The target is a DUF3168 domain-containing protein from Vibrio.

Target sequence: MEGYITRKPEGVSIPFFVIDLSVSRGESLYGNNGKPLGYDYDLRINVVDTRYMSIRSLRDTLIQVLDGFTGNIGGVDIIDCQLTDSTLGMNLDKSYEGVLFFTIKTK

Starting antibody Fv, numbered sequentially along each chain: VH: QVQLVQSGAEVKKPGASVKVSCKAFGYTFTKWGVHWVRQAPGQGLEWVGWIKLDNGNTNYAQKFQGRVTMTRDTSISTAYMELSRLRSDDTAVYYCARGGTYYPRLDIWGQGTMVTVSS VL: DIQMTQSPSSVSASVGDRVTIACRASESILDNLNWYQQRPGKAPQLLIYAPSILQSGVPSRFSGSGSGTDFTLTINSLQPEDFATYYCQQAQPSPLTFGGGTKLEIK

In silico complex, binder last:
Amino acid sequence: MEGYITRKPEGVSIPFFVIDLSVSRGESLYGNNGKPLGYDYDLRINVVDTRYMSIRSLRDTLIQVLDGFTGNIGGVDIIDCQLTDSTLGMNLDKSYEGVLFFTIKTK
Amino acid sequence: QVQLVQSGAEVKKPGASVKVSCKAFGYTFTKWGVHWVRQAPGQGLEWVGWIKLDNGNTNYAQKFQGRVTMTRDTSISTAYMELSRLRSDDTAVYYCARGGTYYPRLDIWGQGTMVTVSS
Amino acid sequence: DIQMTQSPSSVSASVGDRVTIACRASESILDNLNWYQQRPGKAPQLLIYAPSILQSGVPSRFSGSGSGTDFTLTINSLQPEDFATYYCQQAQPSPLTFGGGTKLEIK
């Protein structure tokens, strides 16, 4: 399965996924020791597959890994990651599409 | 702490209106929806409707169309449900719950507000 | 409106038993189903969503399965704190509908 950031390039075959990460209106909080608090992010993950049980399984795995996640990714401390919304449906071309929305807090 | 705190119990006469509040704590209010669900004594759960908190758009169960109004005040992170022309079969506990706007996973519920309609 | 039919309406079981509760939708809802537990005098609490993902903090003795119209909630090794009423809820766009509930009584 091929992964992409922001949008799928033209000509990419199913299955694939797309990640879109944006800064949301953060409650930018001042750190008690002069250390700045991080920003909030909105994460959207679209997954597309022709096989219903495969995409359902991938969506479930992504939720299991990401919902409640804390840790350091690429030097960014993630202090909270919460699933806020999701969908799973069938597109007109008979492919299935899952969409996951997460809110991420960092410092 | 992520929580929803509702206004206190109400006793009303038939024909009156009631307005129940639901204040959110510990999360970004406008990224969610608020659903209202009621439960008559000894009965099951009944969905009343929901409000999308970023834009105020609502959808009500057909049974309540014309009698219910759902609003929110984003400055105080509070949702409201007003039910008018009350009758005795509106006696129930009214819950608010947050959920996603595409998938209503109702993961946080208020404590409930008892509304009693009696003469 | 999508009607949700739960069975049984009540069940008595002993601690340690395996209990299965069924929920049927009047039309296909894909995997858009949630389960709630309600203890007497308390608000409902989310147990399972989509329809096999456990909410954070829910013990692994709970499991959910199904797709389309037929869904099950299973409690393995029933514990005394599992005495409650269980509701399924279809999660398609409006209106939301709940099953009639299943009251679980511990012998």

All structures and binding effects here are computed rather than measured, and may be mistaken.

What does heavy W32T + heavy T101K + light N32F do? Heavy W32 rests on target T84, heavy T101 hydrogen-bonds to target D85, and light N32 grazes target L88.

The design is predicted to impair binding. It has no reliable bound structure, and the blame cannot be divided among the mutations.

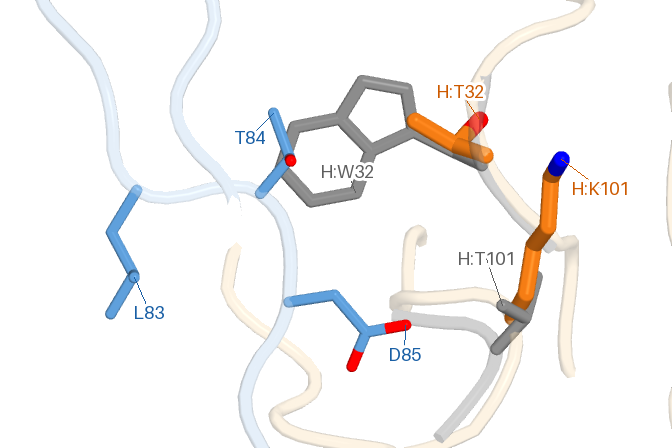
Heavy T101K and W32T are overlaid on the parent pose near target L83, T84 and D85, with old side chains gray, new ones orange and target residues blue. Throughout, dashed lines are the polar contacts of just the one model drawn; the text counts only contacts that most of the models share.

How does heavy R105G + light Y49T + light I53A fare? Heavy R105 hydrogen-bonds to the backbone of target L83, light Y49 lies against target I63 and L83, and light I53 meets target D60 and I63.

It comes out behind in the prediction, with no dependable pose. Shortening all three side chains probably sacrifices useful contact surface.

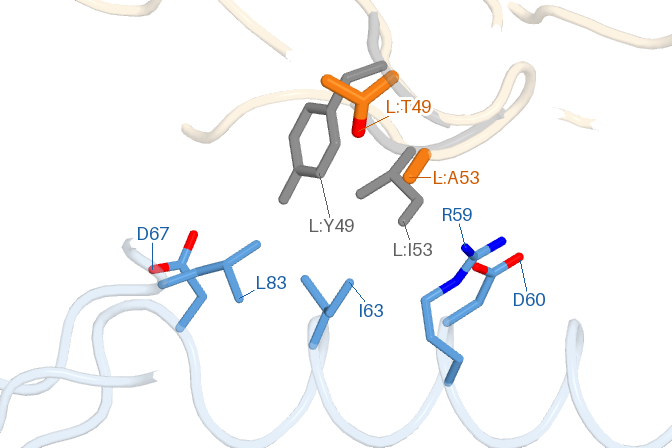
Light I53A and Y49T are overlaid on the parent pose near target D60, I63 and L83.

What follows from heavy W32Y + light N32D + light P51A? Heavy W32 sits on target T84, light N32 just reaches target L88, and light P51 leans on target R56.

The combination is computed to be unfavorable. Without a trustworthy model of the complex, no single mutation can be held responsible.

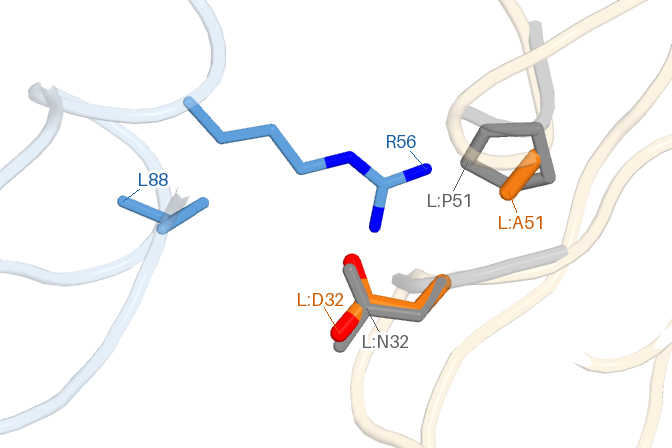
Light N32D and P51A are overlaid on the parent pose beside target R56 and L88.

What about heavy G100Y, at a CDR-H3 glycine that just brushes target T84 and D85?

The mutation is predicted to impair binding. The antibody's placement becomes uncertain, perhaps because a ring cannot fit so near the target strand.

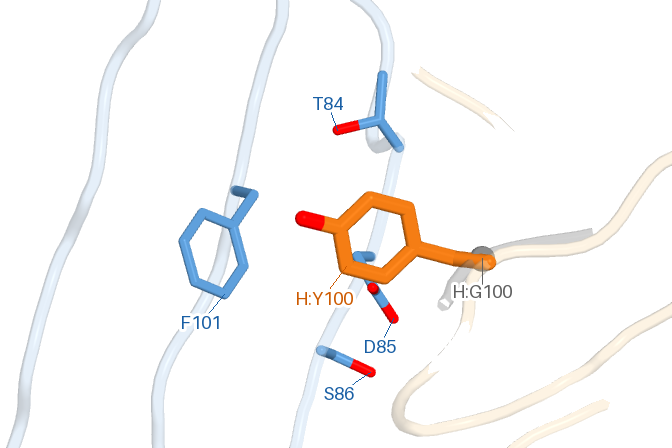
Heavy G100Y is overlaid on the parent pose near target T84, D85, S86 and F101.

What is the effect of heavy T101R? This CDR-H3 threonine hydrogen-bonds to target D85 through both its backbone and its side chain.

The design comes out far ahead in the prediction and becomes the parent sequence. Arginine keeps the backbone bond and adds a salt bridge to target D42. Nearby, heavy G100 gains a backbone-to-backbone hydrogen bond with target T84, and heavy Y103 settles against target D85 and T87. A long, positive side chain likely reaches an acid that threonine cannot, helping to seat the whole loop.

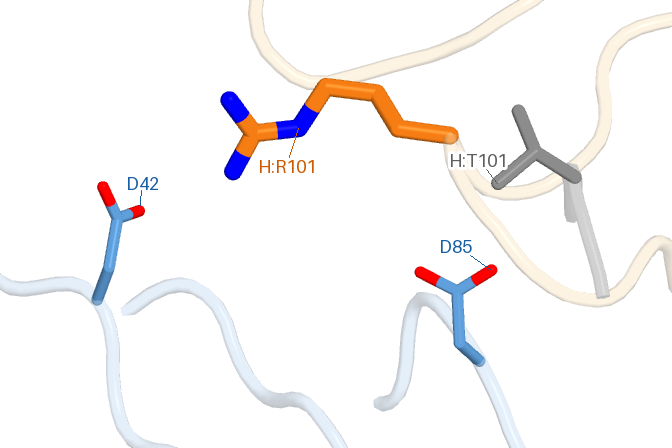
Heavy T101R is shown with target D42 and D85.

Does heavy P104G make a difference? This CDR-H3 proline has no lasting contact with the target.

Predicted binding is about the same, and the parent sequence is kept. Glycine makes no regular contact either, which suggests that the rigid proline ring is dispensable here.

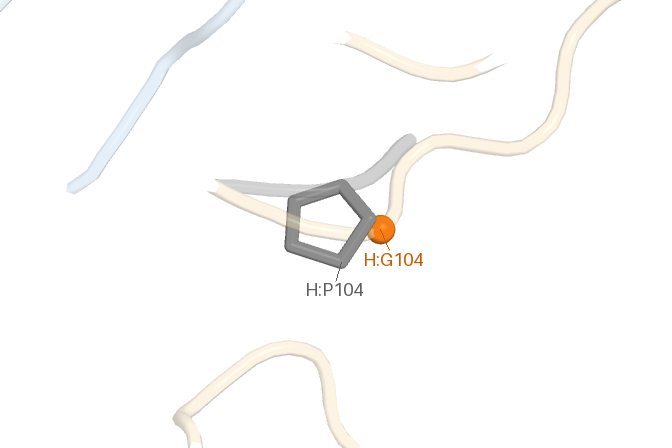
Heavy P104G is shown with no target residue near enough to draw.

What happens with heavy R105E? The arginine lies against target L83 and hydrogen-bonds to its backbone.

The mutation is computed to be strongly unfavorable, and no reliable pose emerges. Glutamate is shorter, reverses the charge and cannot donate a hydrogen bond to a backbone carbonyl, so the hold on target L83 is probably lost.

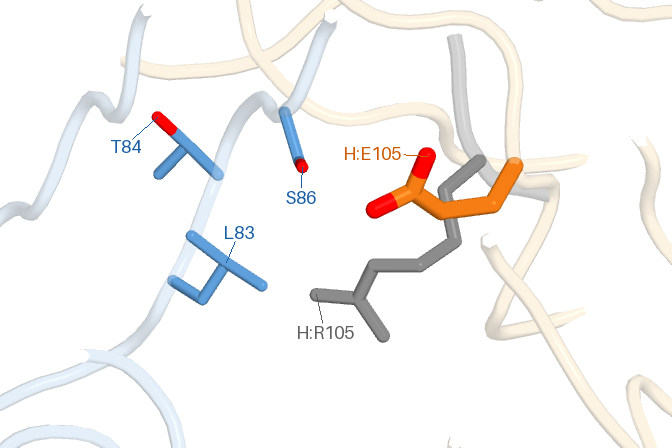
Heavy R105E is overlaid on the parent pose near target L83, T84 and S86.

How does heavy Y103I + light Y49D + light P51T compare? Heavy Y103 covers target D85, S86 and T87 and bonds to D85 through its backbone. Light Y49 touches target I63 and L83, while light P51 skims target R56.

The design comes out far behind in the prediction, with its binding geometry unresolved. Losing two aromatic rings and placing a charge beside a hydrophobic patch are plausible causes, though neither is tested alone.

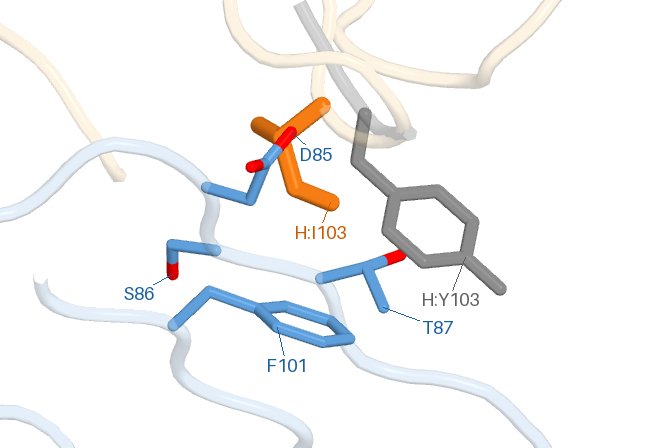
Heavy Y103I is overlaid on the parent pose near target D85, S86, T87 and F101.

What does heavy K31R do? This CDR-H1 lysine hydrogen-bonds to target S24 and forms a salt bridge with target D42.

It is predicted to impair binding. Arginine keeps both interactions and adds a salt bridge to target D40 and contact with target T103. However, heavy G100 loses its bond to target T84, and packing is lost between heavy R105 and target L83 and between light Y49 and target I63. The local gains seem to come at the cost of the fit elsewhere.

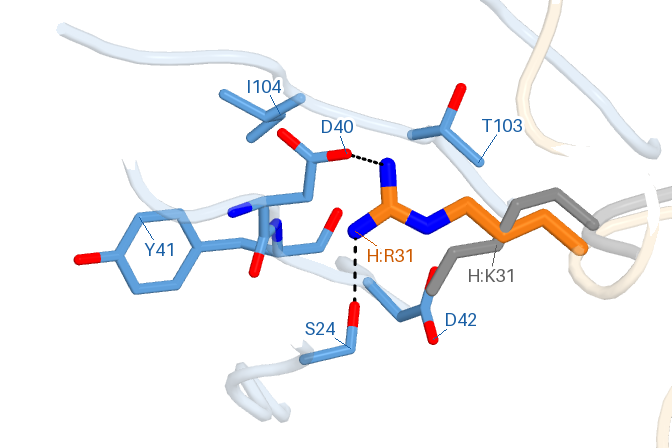
Heavy K31R is shown with target S24, D40, D42 and T103.

What comes of heavy K31S + heavy R101K + heavy P104G? Heavy K31 and R101 both pair with target D42. The former also bonds to target S24 and the latter's backbone to target D85, while heavy P104 has no regular partner.

The design is computed to be favorable, and all three mutations enter the parent sequence. Heavy S31 hydrogen-bonds to target T103, heavy K101 keeps both of the arginine's interactions, and heavy G104 grazes target D85. Heavy T28 gains a hydrogen bond to target D40, and heavy W32 now meets target T103. A smaller residue at heavy 31 may let CDR-H1 sit closer, but the credit belongs to the set.

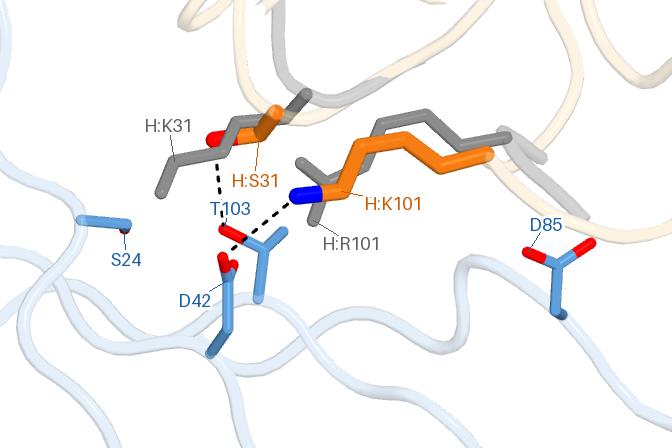
Heavy K31S and R101K are shown with target S24, D42, D85 and T103.

What if heavy K101R restores the arginine? The lysine forms a salt bridge with target D42, and its backbone bonds to target D85.

The two come out level in the prediction, so lysine stays. Arginine makes the same contacts, suggesting that either long, positive side chain serves.

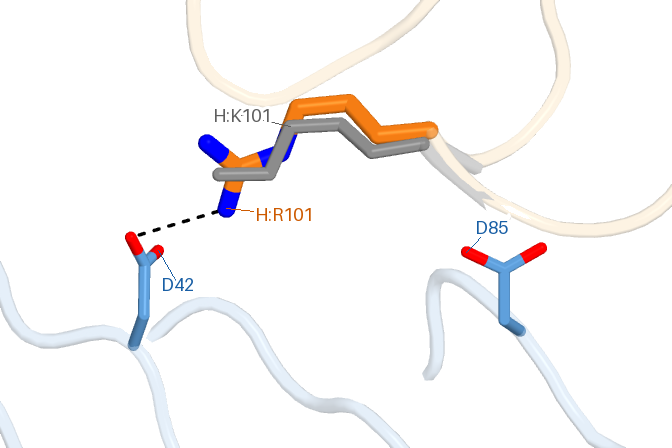
Heavy K101R is shown beside target D42 and D85.

How does heavy W32S + heavy Y103L + light P51Y turn out? Heavy W32 spans target Q82, T84 and T103. Heavy Y103 rests on target D85 and T87, with a backbone bond to D85, and light P51 lightly touches target R56.

The design is predicted to impair binding severely, and it cannot be placed with confidence. The loss of two broad aromatic surfaces may be responsible, as may the added bulk at light 51.

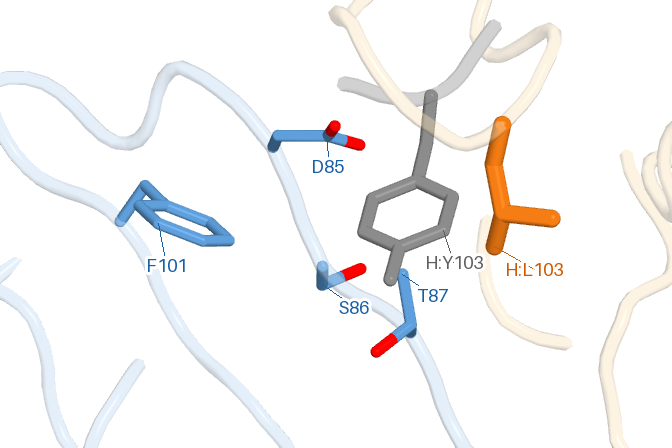
Heavy Y103L is shown with target D85, S86, T87 and F101.

What does light P51A do alone? This CDR-L2 proline makes only glancing contact with target R56.

It is predicted to improve binding and joins the parent sequence. Alanine has no persistent target contact, and light D31 stops touching target L88, so the contacts do not explain the gain. The same mutation appears earlier in an unfavorable trio, a reminder that a group's outcome need not apply to each member.

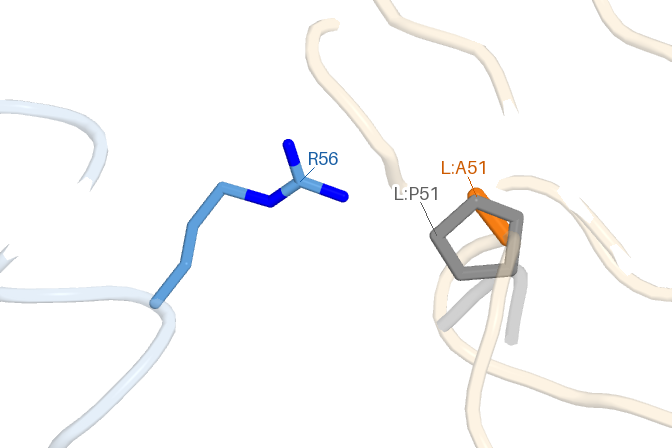
Light P51A is shown near target R56.

What about heavy G100Q? In the parent sequence, this glycine's backbone hydrogen-bonds to the backbone of target T84.

The mutation is computed to be highly unfavorable, leaving no dependable bound structure. As with tyrosine, a side chain here probably crowds the close approach of the two backbones.

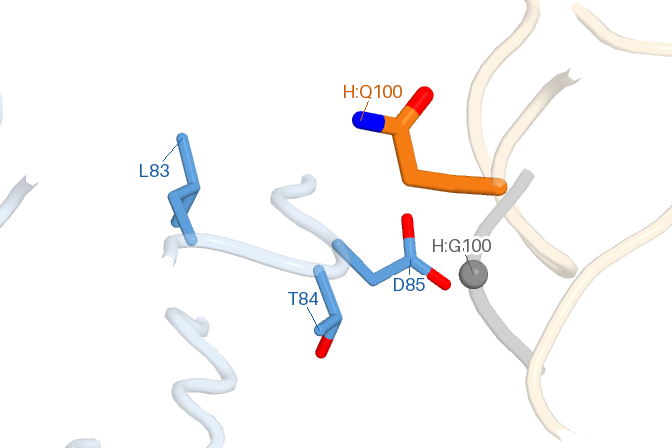
Heavy G100Q is shown with target L83, T84 and D85.

What results from heavy W32Y + light L30G + light N32Q? Heavy W32 covers target Q82, T84 and T103, and light L30 lies on target L88 and G89. Light N32 hydrogen-bonds to target T87 and the backbone of target L88.

The design comes out far behind in the prediction. Heavy Y32 bonds to target Q82 and touches T84 but not T103. Light G30 loses the leucine's contacts, and light Q32 holds target T87 but not L88. Light S52 gains a bond to target R56, yet light D31 no longer packs there, and heavy S31 and G100 lose their hydrogen bonds. Together the mutations appear to loosen the fit of both chains.

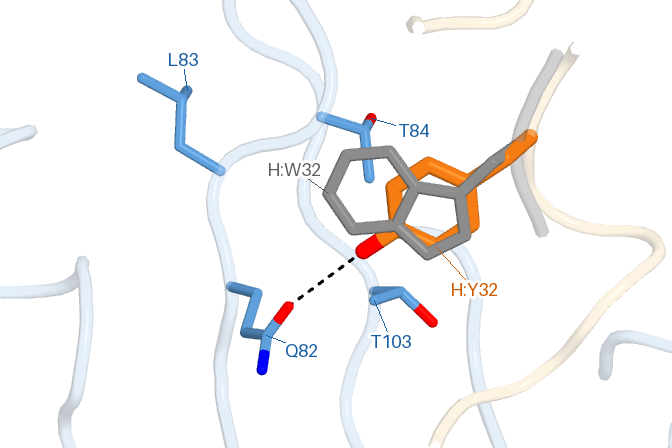
Heavy W32Y is shown with target Q82, L83, T84 and T103.

How does light I53R fare? This CDR-L2 isoleucine rests against D60 on a target helix.

Predicted binding is essentially unchanged, and isoleucine stays. Arginine touches target D60 and I63 and forms a salt bridge with D60, while light Y49 loses contact with target I63. That loss, or the cost of stripping water from the charges, may cancel the gain.

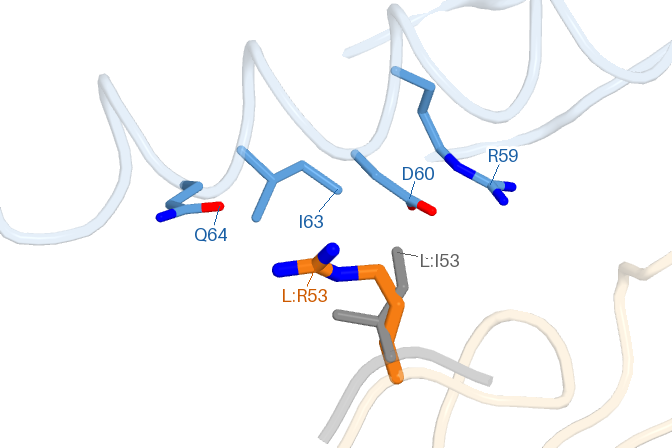
Light I53R is shown with target R59, D60, I63 and Q64.

The best design overall carries heavy K31S + heavy T101K + heavy P104G + light P51A, and it comes out far ahead of the start in the prediction.

Its sequence: VH: QVQLVQSGAEVKKPGASVKVSCKAFGYTFTSWGVHWVRQAPGQGLEWVGWIKLDNGNTNYAQKFQGRVTMTRDTSISTAYMELSRLRSDDTAVYYCARGGKYYGRLDIWGQGTMVTVSS VL: DIQMTQSPSSVSASVGDRVTIACRASESILDNLNWYQQRPGKAPQLLIYAASILQSGVPSRFSGSGSGTDFTLTINSLQPEDFATYYCQQAQPSPLTFGGGTKLEIK

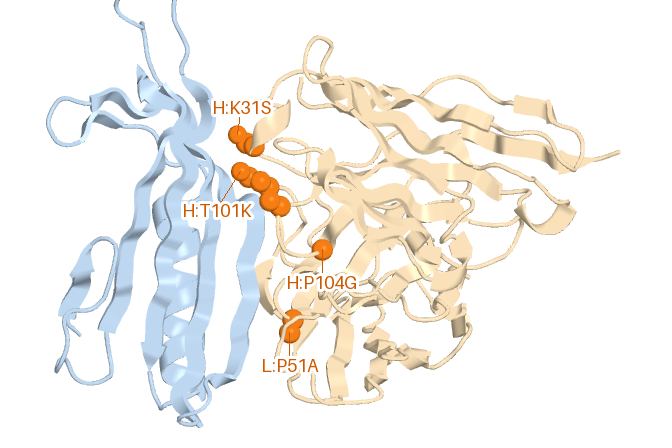
The final complex is shown with the target pale blue, the antibody pale orange and the side chains that differ from the start as orange spheres.

Against this target, the predictions favor a CDR-H3 lying close along the strand from target L83 to T87. They favor glycine at heavy 100, lysine or arginine at heavy 101 to reach target D42, and arginine at heavy 105 to bond to the backbone of target L83. Heavy W32, Y102 and Y103 and light Y49 supply aromatic packing, though none is tested alone. In the modelled complex, light D31 pairs with target R56 and R59, while light L30 and N32 hold the stretch from target T87 to G89.

The predictions also favor alanine at light 51 and, as part of a set, serine at heavy 31. They disfavor bulk at heavy 100, an acid at heavy 105, arginine at heavy 31 and combinations that strip away aromatic contacts. An extra salt bridge appears to help only when the rest of the interface stays in place.